Interviewer: The target is a ketosteroid isomerase-like protein from Sphingomonas: MLKLIAFTSLLAATGSAAAAAPADEAAKAIATTLDKFNAGDVQAFIDAHTADAVITDEFAPYLWSGEGSVKRWLDDYAKDAAARKIENGRVLHGRQTQASSFGERAYVVLPTTYCMTEAGIPKAGEGHMTFVMTQAAGSWKIAGWTYSAPSPTAYTSKQGKCGKAK

The starting binder is a nanobody, numbered sequentially along its chain: QVQLVETGGGLVQPGGSLRLSCTASGFISNILAVTWYRQAPGKQRELVAVIFTLSGGTNYTDSVRGRFTISRDNTKNMVYLQMNSLKPEDTAVYYCNVFTPSSWGQGTQVTVSS

A model of the two together, with the target as the first chain:
Amino acid sequence: MLKLIAFTSLLAATGSAAAAAPADEAAKAIATTLDKFNAGDVQAFIDAHTADAVITDEFAPYLWSGEGSVKRWLDDYAKDAAARKIENGRVLHGRQTQASSFGERAYVVLPTTYCMTEAGIPKAGEGHMTFVMTQAAGSWKIAGWTYSAPSPTAYTSKQGKCGKAK
Amino acid sequence: QVQLVETGGGLVQPGGSLRLSCTASGFISNILAVTWYRQAPGKQRELVAVIFTLSGGTNYTDSVRGRFTISRDNTKNMVYLQMNSLKPEDTAVYYCNVFTPSSWGQGTQVTVSS
Repeated sequence: MLKLIAFTSLLAATGSAAAAAPADEAAKAIATTLDKFNAGDVQAFIDAHTADAVITDEFAPYLWSGEGSVKRWLDDYAKDAAARKIENGRVLHGRQTQASSFGERAYVVLPTTYCMTEAGIPKAGEGHMTFVMTQAAGSWKIAGWTYSAPSPTAYTSKQGKCGKAK
Repeated sequence: QVQLVETGGGLVQPGGSLRLSCTASGFISNILAVTWYRQAPGKQRELVAVIFTLSGGTNYTDSVRGRFTISRDNTKNMVYLQMNSLKPEDTAVYYCNVFTPSSWGQGTQVTVSS
């Protein structure tokens, strides 16, 4: 009696070829967030994260976690920049080198170049950012990220992705 | 995009006071820090005072600490530098600057002389 139901009944529910893969959607959300950060849209950057996102970065205190972590990272980022005389900070980013998803999670790695001047000297740091994303209510949010790069080094406009520094 | 205008400069005698204003047009909530710099003739631009918009924290270069006060008024999109006990060595063009994205104003001249 039950043998007829098992087959090709799935034929109708098969995925639309027009739908973007979940990990690609998560990667687009990250790219938008970094573009908003570079444009100085601080509120959009905050809103792209979960409330308790976990951040690791290269300046003290190196780890931000718990409620309000993104705001605390932003404040510490500005304080570090003032102390080191950093200006024109921006994160250039490439296409993800890894993007995968499982349920409501995504794992995305993309190459980055952090461009800035430090005490009037143009510097660049090439590295990667690793993101853990979570999906809620059909929207991808950043649950955490890690910035991984060597210390920035001086460059000239002829040699860097950052363009003319002066 | 943030646009900055400095006002309030002028000529003042030693020991006098001035209040500089930095007016930002555009979305002030997109600013992480506002910094006052100054540049005297023949010298490099130097940091004077900074206010961090998220925490409200402030810092000053040693030569002005206790004499200058940076403050903000979010209701008017303004940042102020109150300068008291002015000295001839405070003579410079004063600029405000915002962090992320960095933007500079045209500057306002402060001259302290008798």

How does it sit?

Designer: Its three CDR loops lie mainly against the target's helix from K71 to A82, also reaching A39 to V42 and the loop at N88. All structures and effects here come from comparing computed predictions, not measurements.

Interviewer: In the binder's CDR3, F99 rests on the target's Y77, A78 and A81, and P101 on its A39. Is F99D+P101G predicted to be better, worse or the same?

Designer: Far worse, with no reliable pose. Burying a charge and loosening the loop could each be costly.

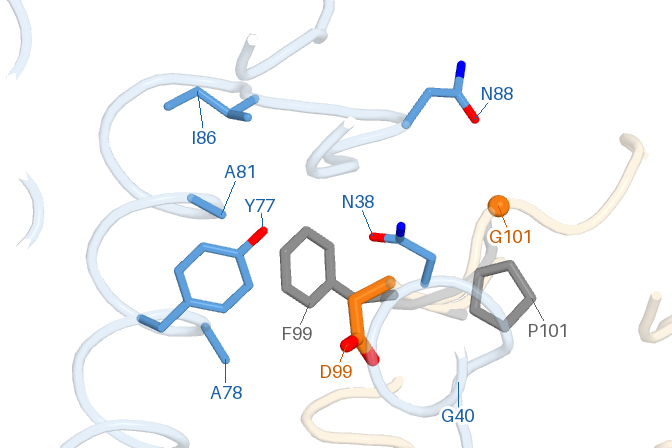
F99D+P101G overlaid on the earlier pose near target Y77, A78 and A81, with old side chains gray, new ones orange and target residues blue. These views use one predicted model apiece and draw its polar contacts as dashes; some don't hold up in repeat predictions, and the text doesn't count them.

Interviewer: F99W+P101L enlarges those same residues. Is it a stronger or weaker predicted binder?

Designer: Much weaker, with no dependable placement. Both stay hydrophobic, so size or loop shape may matter.

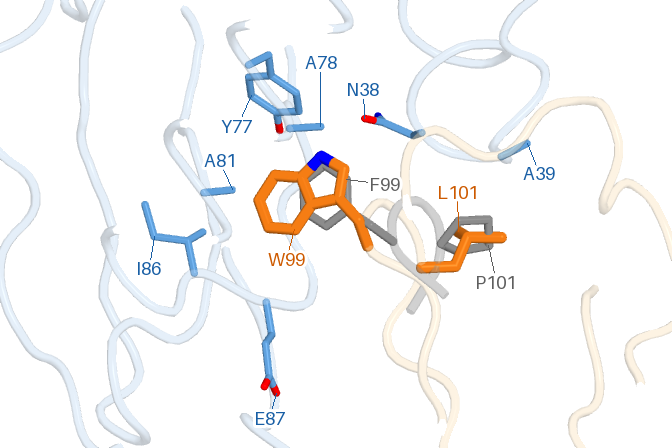
F99W+P101L beside target A39, Y77 and A81.

Interviewer: S55, in CDR2, hydrogen-bonds to the target's D75, and S102, in CDR3, touches its N88. What should S55T+S102E do to the interaction?

Designer: Loosen it greatly; the predicted pose becomes uncertain. Threonine may crowd target D75, or glutamate may repel target E87.

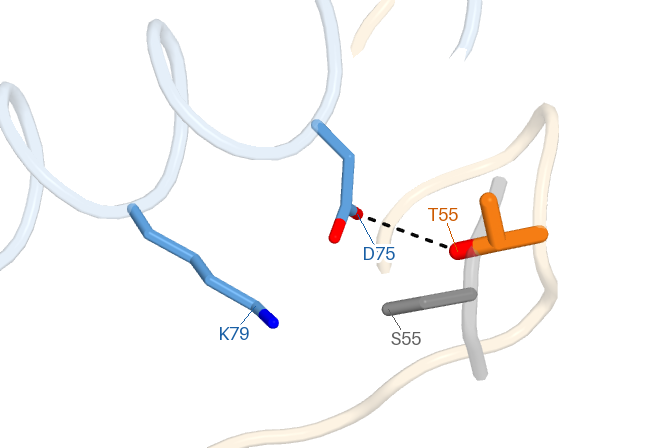
S55T beside target D75 and K79.

Interviewer: In CDR1, N30 touches the target's D41 and bonds to its V42 backbone, while L32 contacts its V42 and L74. Does N30Q+L32F favour predicted binding?

Designer: It strongly disfavours it, leaving no convincing pose. The larger side chains may not fit.

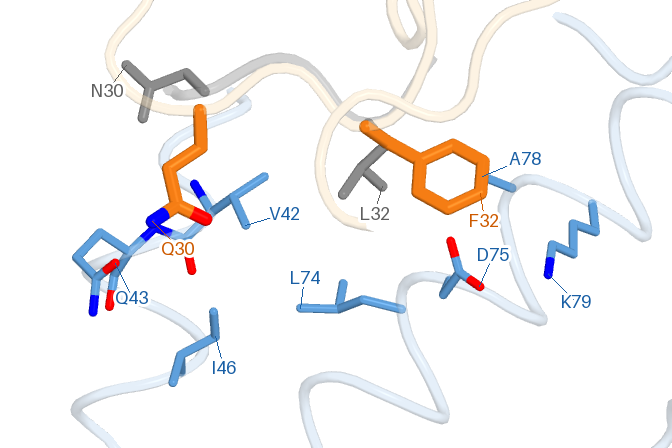
N30Q+L32F overlaid on the earlier pose near target V42 and L74.

Interviewer: CDR2's L54 lies against the target's K71, L74 and D75, beside S55. Is L54R+S55N a predicted improvement?

Designer: No, a large regression, without a settled pose. Arginine puts positive charge near target K71, and asparagine may not reproduce serine's bonds.

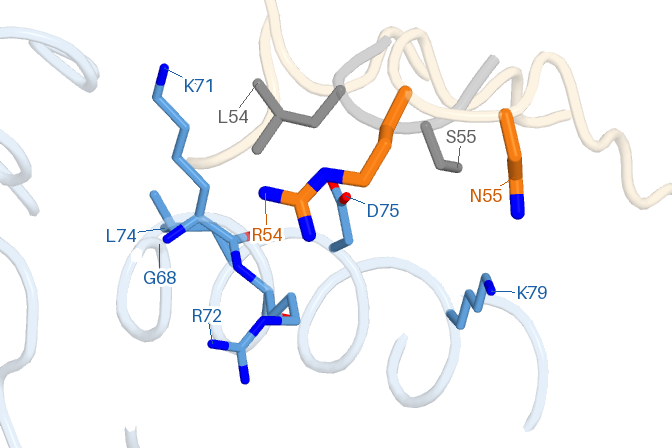
L54R+S55N near target K71, L74 and D75.

Interviewer: L32F+P101G alters the contacts with target V42, L74 and A39. Is the prediction better, worse or unchanged?

Designer: Far worse, again with no trustworthy placement. Both mutations have appeared in poor mutants, but never alone, so blame stays unassigned.

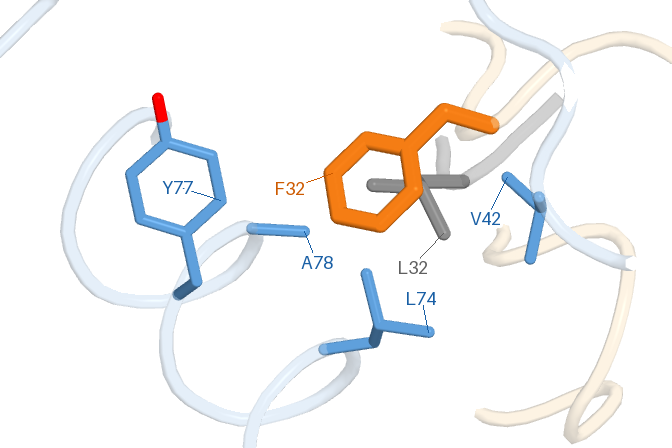
L32F beside target V42, L74 and Y77.

Interviewer: S55H+F99W puts larger rings against the target's D75 and its Y77 patch. Stronger or weaker in prediction?

Designer: Much weaker, and the pose is unresolved. Both sites may be short of room.

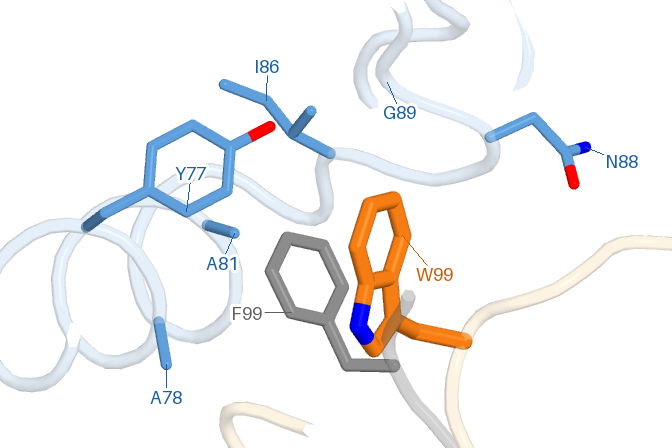
F99W overlaid on the earlier pose near target Y77, A78 and A81.

Interviewer: L32 contacts target V42 and L74, while CDR3's T100 only grazes target F37, G40 and Y77. Say what L32I+T100D is expected to do.

Designer: It loosens the interaction sharply, with no firm pose. Isoleucine's branching may fit poorly, or aspartate may be costly to bury.

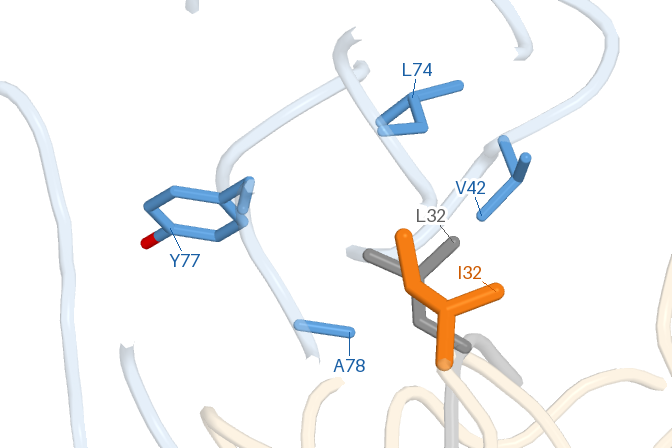
L32I beside target V42 and L74.

Interviewer: CDR2's F52 covers the target's A78, K79 and A82, and T100 has only those light contacts. Comment on F52Y+T100N.

Designer: It favours predicted binding and becomes the running best. Y52 keeps target A78 and K79, while N100 hydrogen-bonds to the target's G89 backbone. S102 gains bonds to target E87 and N88, though S55 loses its backbone bond to target D75. Better anchoring of CDR3 is a plausible reason, but neither mutation is isolated.

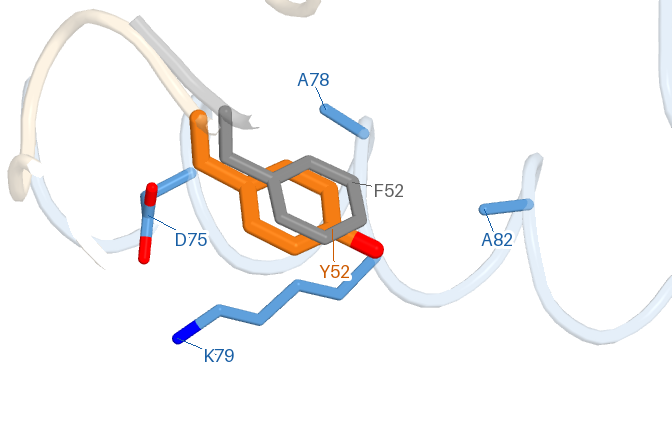
F52Y beside target A78, K79 and A82.

Interviewer: CDR2's G57 has no steady contact, and S102 now holds target E87 and N88. Does G57D+S102T improve the prediction?

Designer: Yes, and both mutations carry forward. D57 forms a salt bridge with target K79, despite the like charge of target D75 nearby. T102 loses the bond to target E87 but still leans on it, and adds a bond to the target's N88 backbone. Either gain could explain the result.

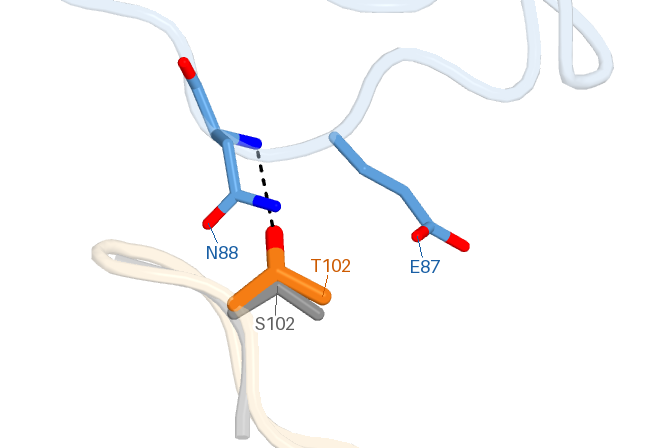
S102T beside target E87 and N88.

Interviewer: L32 still meets target V42 and L74, and L54 meets that same L74. Is L32G+L54M predicted to be better, worse or the same as the running best?

Designer: Far worse. G32 merely brushes target A78, and M54 shifts to target K71 and D75. Losing the hydrophobic cover over V42 and L74 probably hurts.

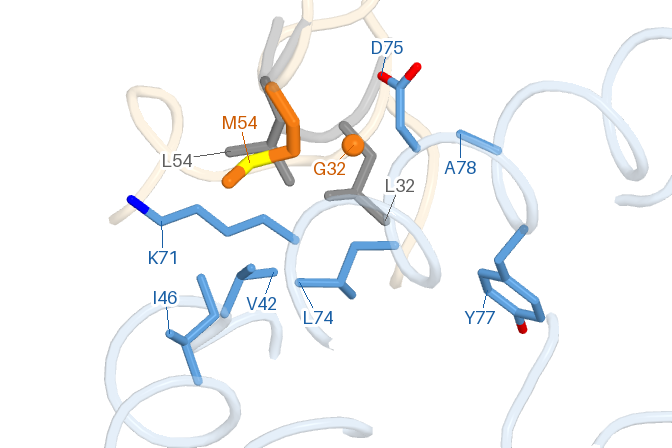
L32G+L54M near target V42, K71, L74 and D75.

Interviewer: N30 now only skims target G40 to Q43, and Y52 rests on target A78 and K79. Is N30G+Y52S a stronger or weaker predicted binder?

Designer: Neither; it is about equivalent, so the running best stays. G30 makes little contact, and S52 hydrogen-bonds to target D75. The binder's T35 and Y37 reach target A82, and L32 reaches target Y77, perhaps offsetting the lost ring and D57's lost packing on target K79.

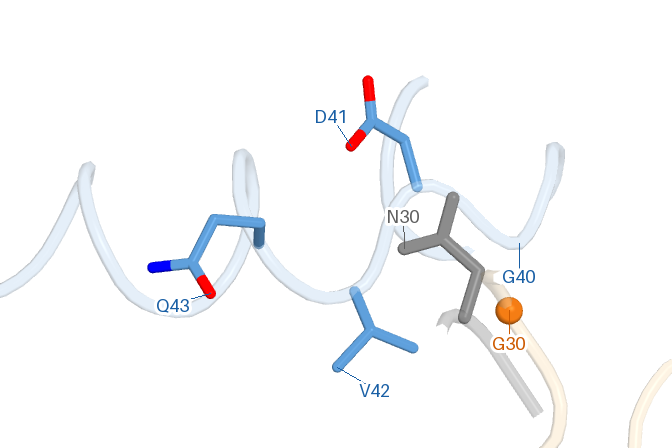
N30G near target G40, D41 and V42.

Interviewer: Neither I31 in CDR1 nor G56 in CDR2 steadily touches the target. What should I31T+G56D do?

Designer: It tightens the predicted interaction, giving a new running best. Neither new residue makes steady contact, so direct contacts don't explain it. L32 gains target Y77, L54 gains target V42 and F99 gains target E87, which may reflect loops settling differently.

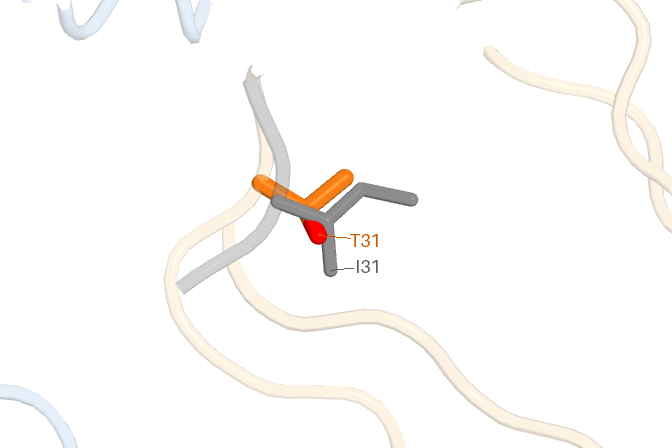
I31T, with no target residue close enough to draw.

Interviewer: D57 pairs with target K79, and F99 spans target Y77, A78, A81 and E87. Does D57E+F99L favour or disfavour predicted binding?

Designer: It disfavours it. E57 keeps the salt bridge, but L99 retains only target A78 and A81. N100 switches from the target's G89 backbone to its F37 backbone, and T102 loses a bond to target N88. The missing ring may unsettle CDR3, though E57 could contribute.

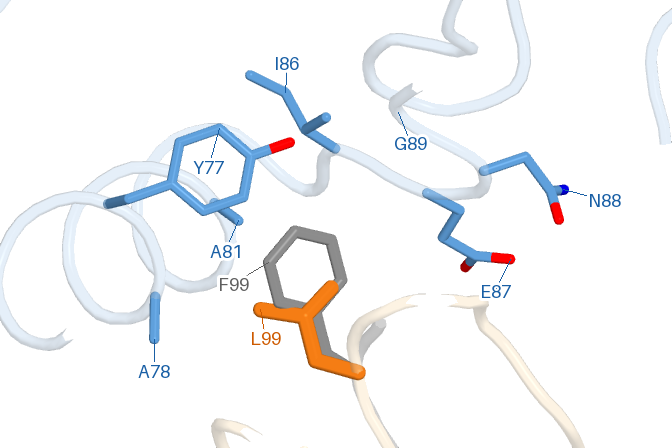
F99L near target Y77, A78, A81 and E87.

Interviewer: L54 covers target V42, K71 and L74, and F99 keeps its four contacts. Is L54D+F99Y a predicted improvement?

Designer: No, a large regression, with no reliable pose. Aspartate brings charge to a hydrophobic patch near target D75, and tyrosine's hydroxyl may lack room.

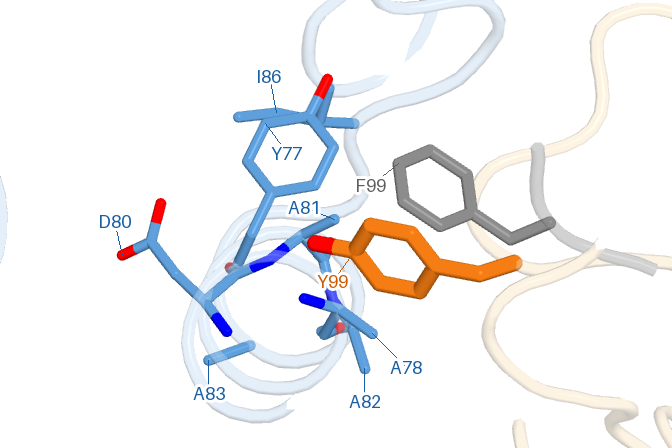
F99Y overlaid on the earlier pose near target Y77, A78 and A81.

Interviewer: Which design is best overall?

Designer: The one carrying I31T+F52Y+T100N+G56D+G57D+S102T, predicted to bind far better than the start, with a confident interface: QVQLVETGGGLVQPGGSLRLSCTASGFISNTLAVTWYRQAPGKQRELVAVIYTLSDDTNYTDSVRGRFTISRDNTKNMVYLQMNSLKPEDTAVYYCNVFNPTSWGQGTQVTVSS

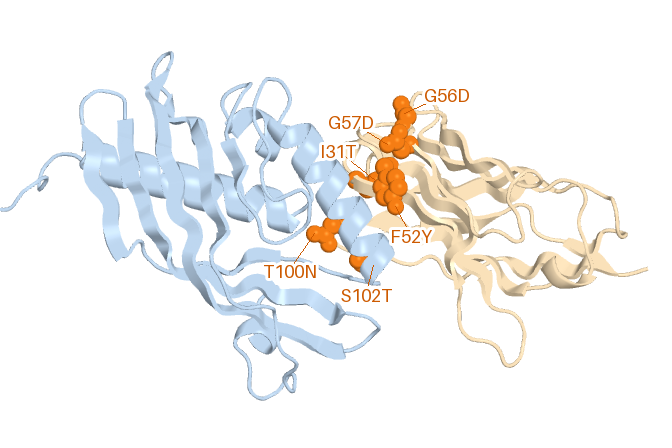
The final complex, target pale blue and binder pale orange, with changed side chains as orange spheres.

Interviewer: What does this target want from a binder?

Designer: The predictions favour a hydrophobic centre with polar edges. That means leucines at binder positions 32 and 54 over target V42 and L74, phenylalanine at 99 on target Y77, A78 and A81, and proline at 101 against target A39. Around them, they favour a small serine at 55 for target D75, an acid at 57 for target K79, and neutral hydrogen-bonding residues at 100 and 102 for the target's N88 and G89 backbone. Positions 30 and 52 look more tolerant.

Avoid adding charge or bulk to the centre, or stripping its side chains. Every mutant altering 32, 54, 55, 99 or 101 is predicted to be worse, though the mutations always come in pairs, so each individual preference remains an inference.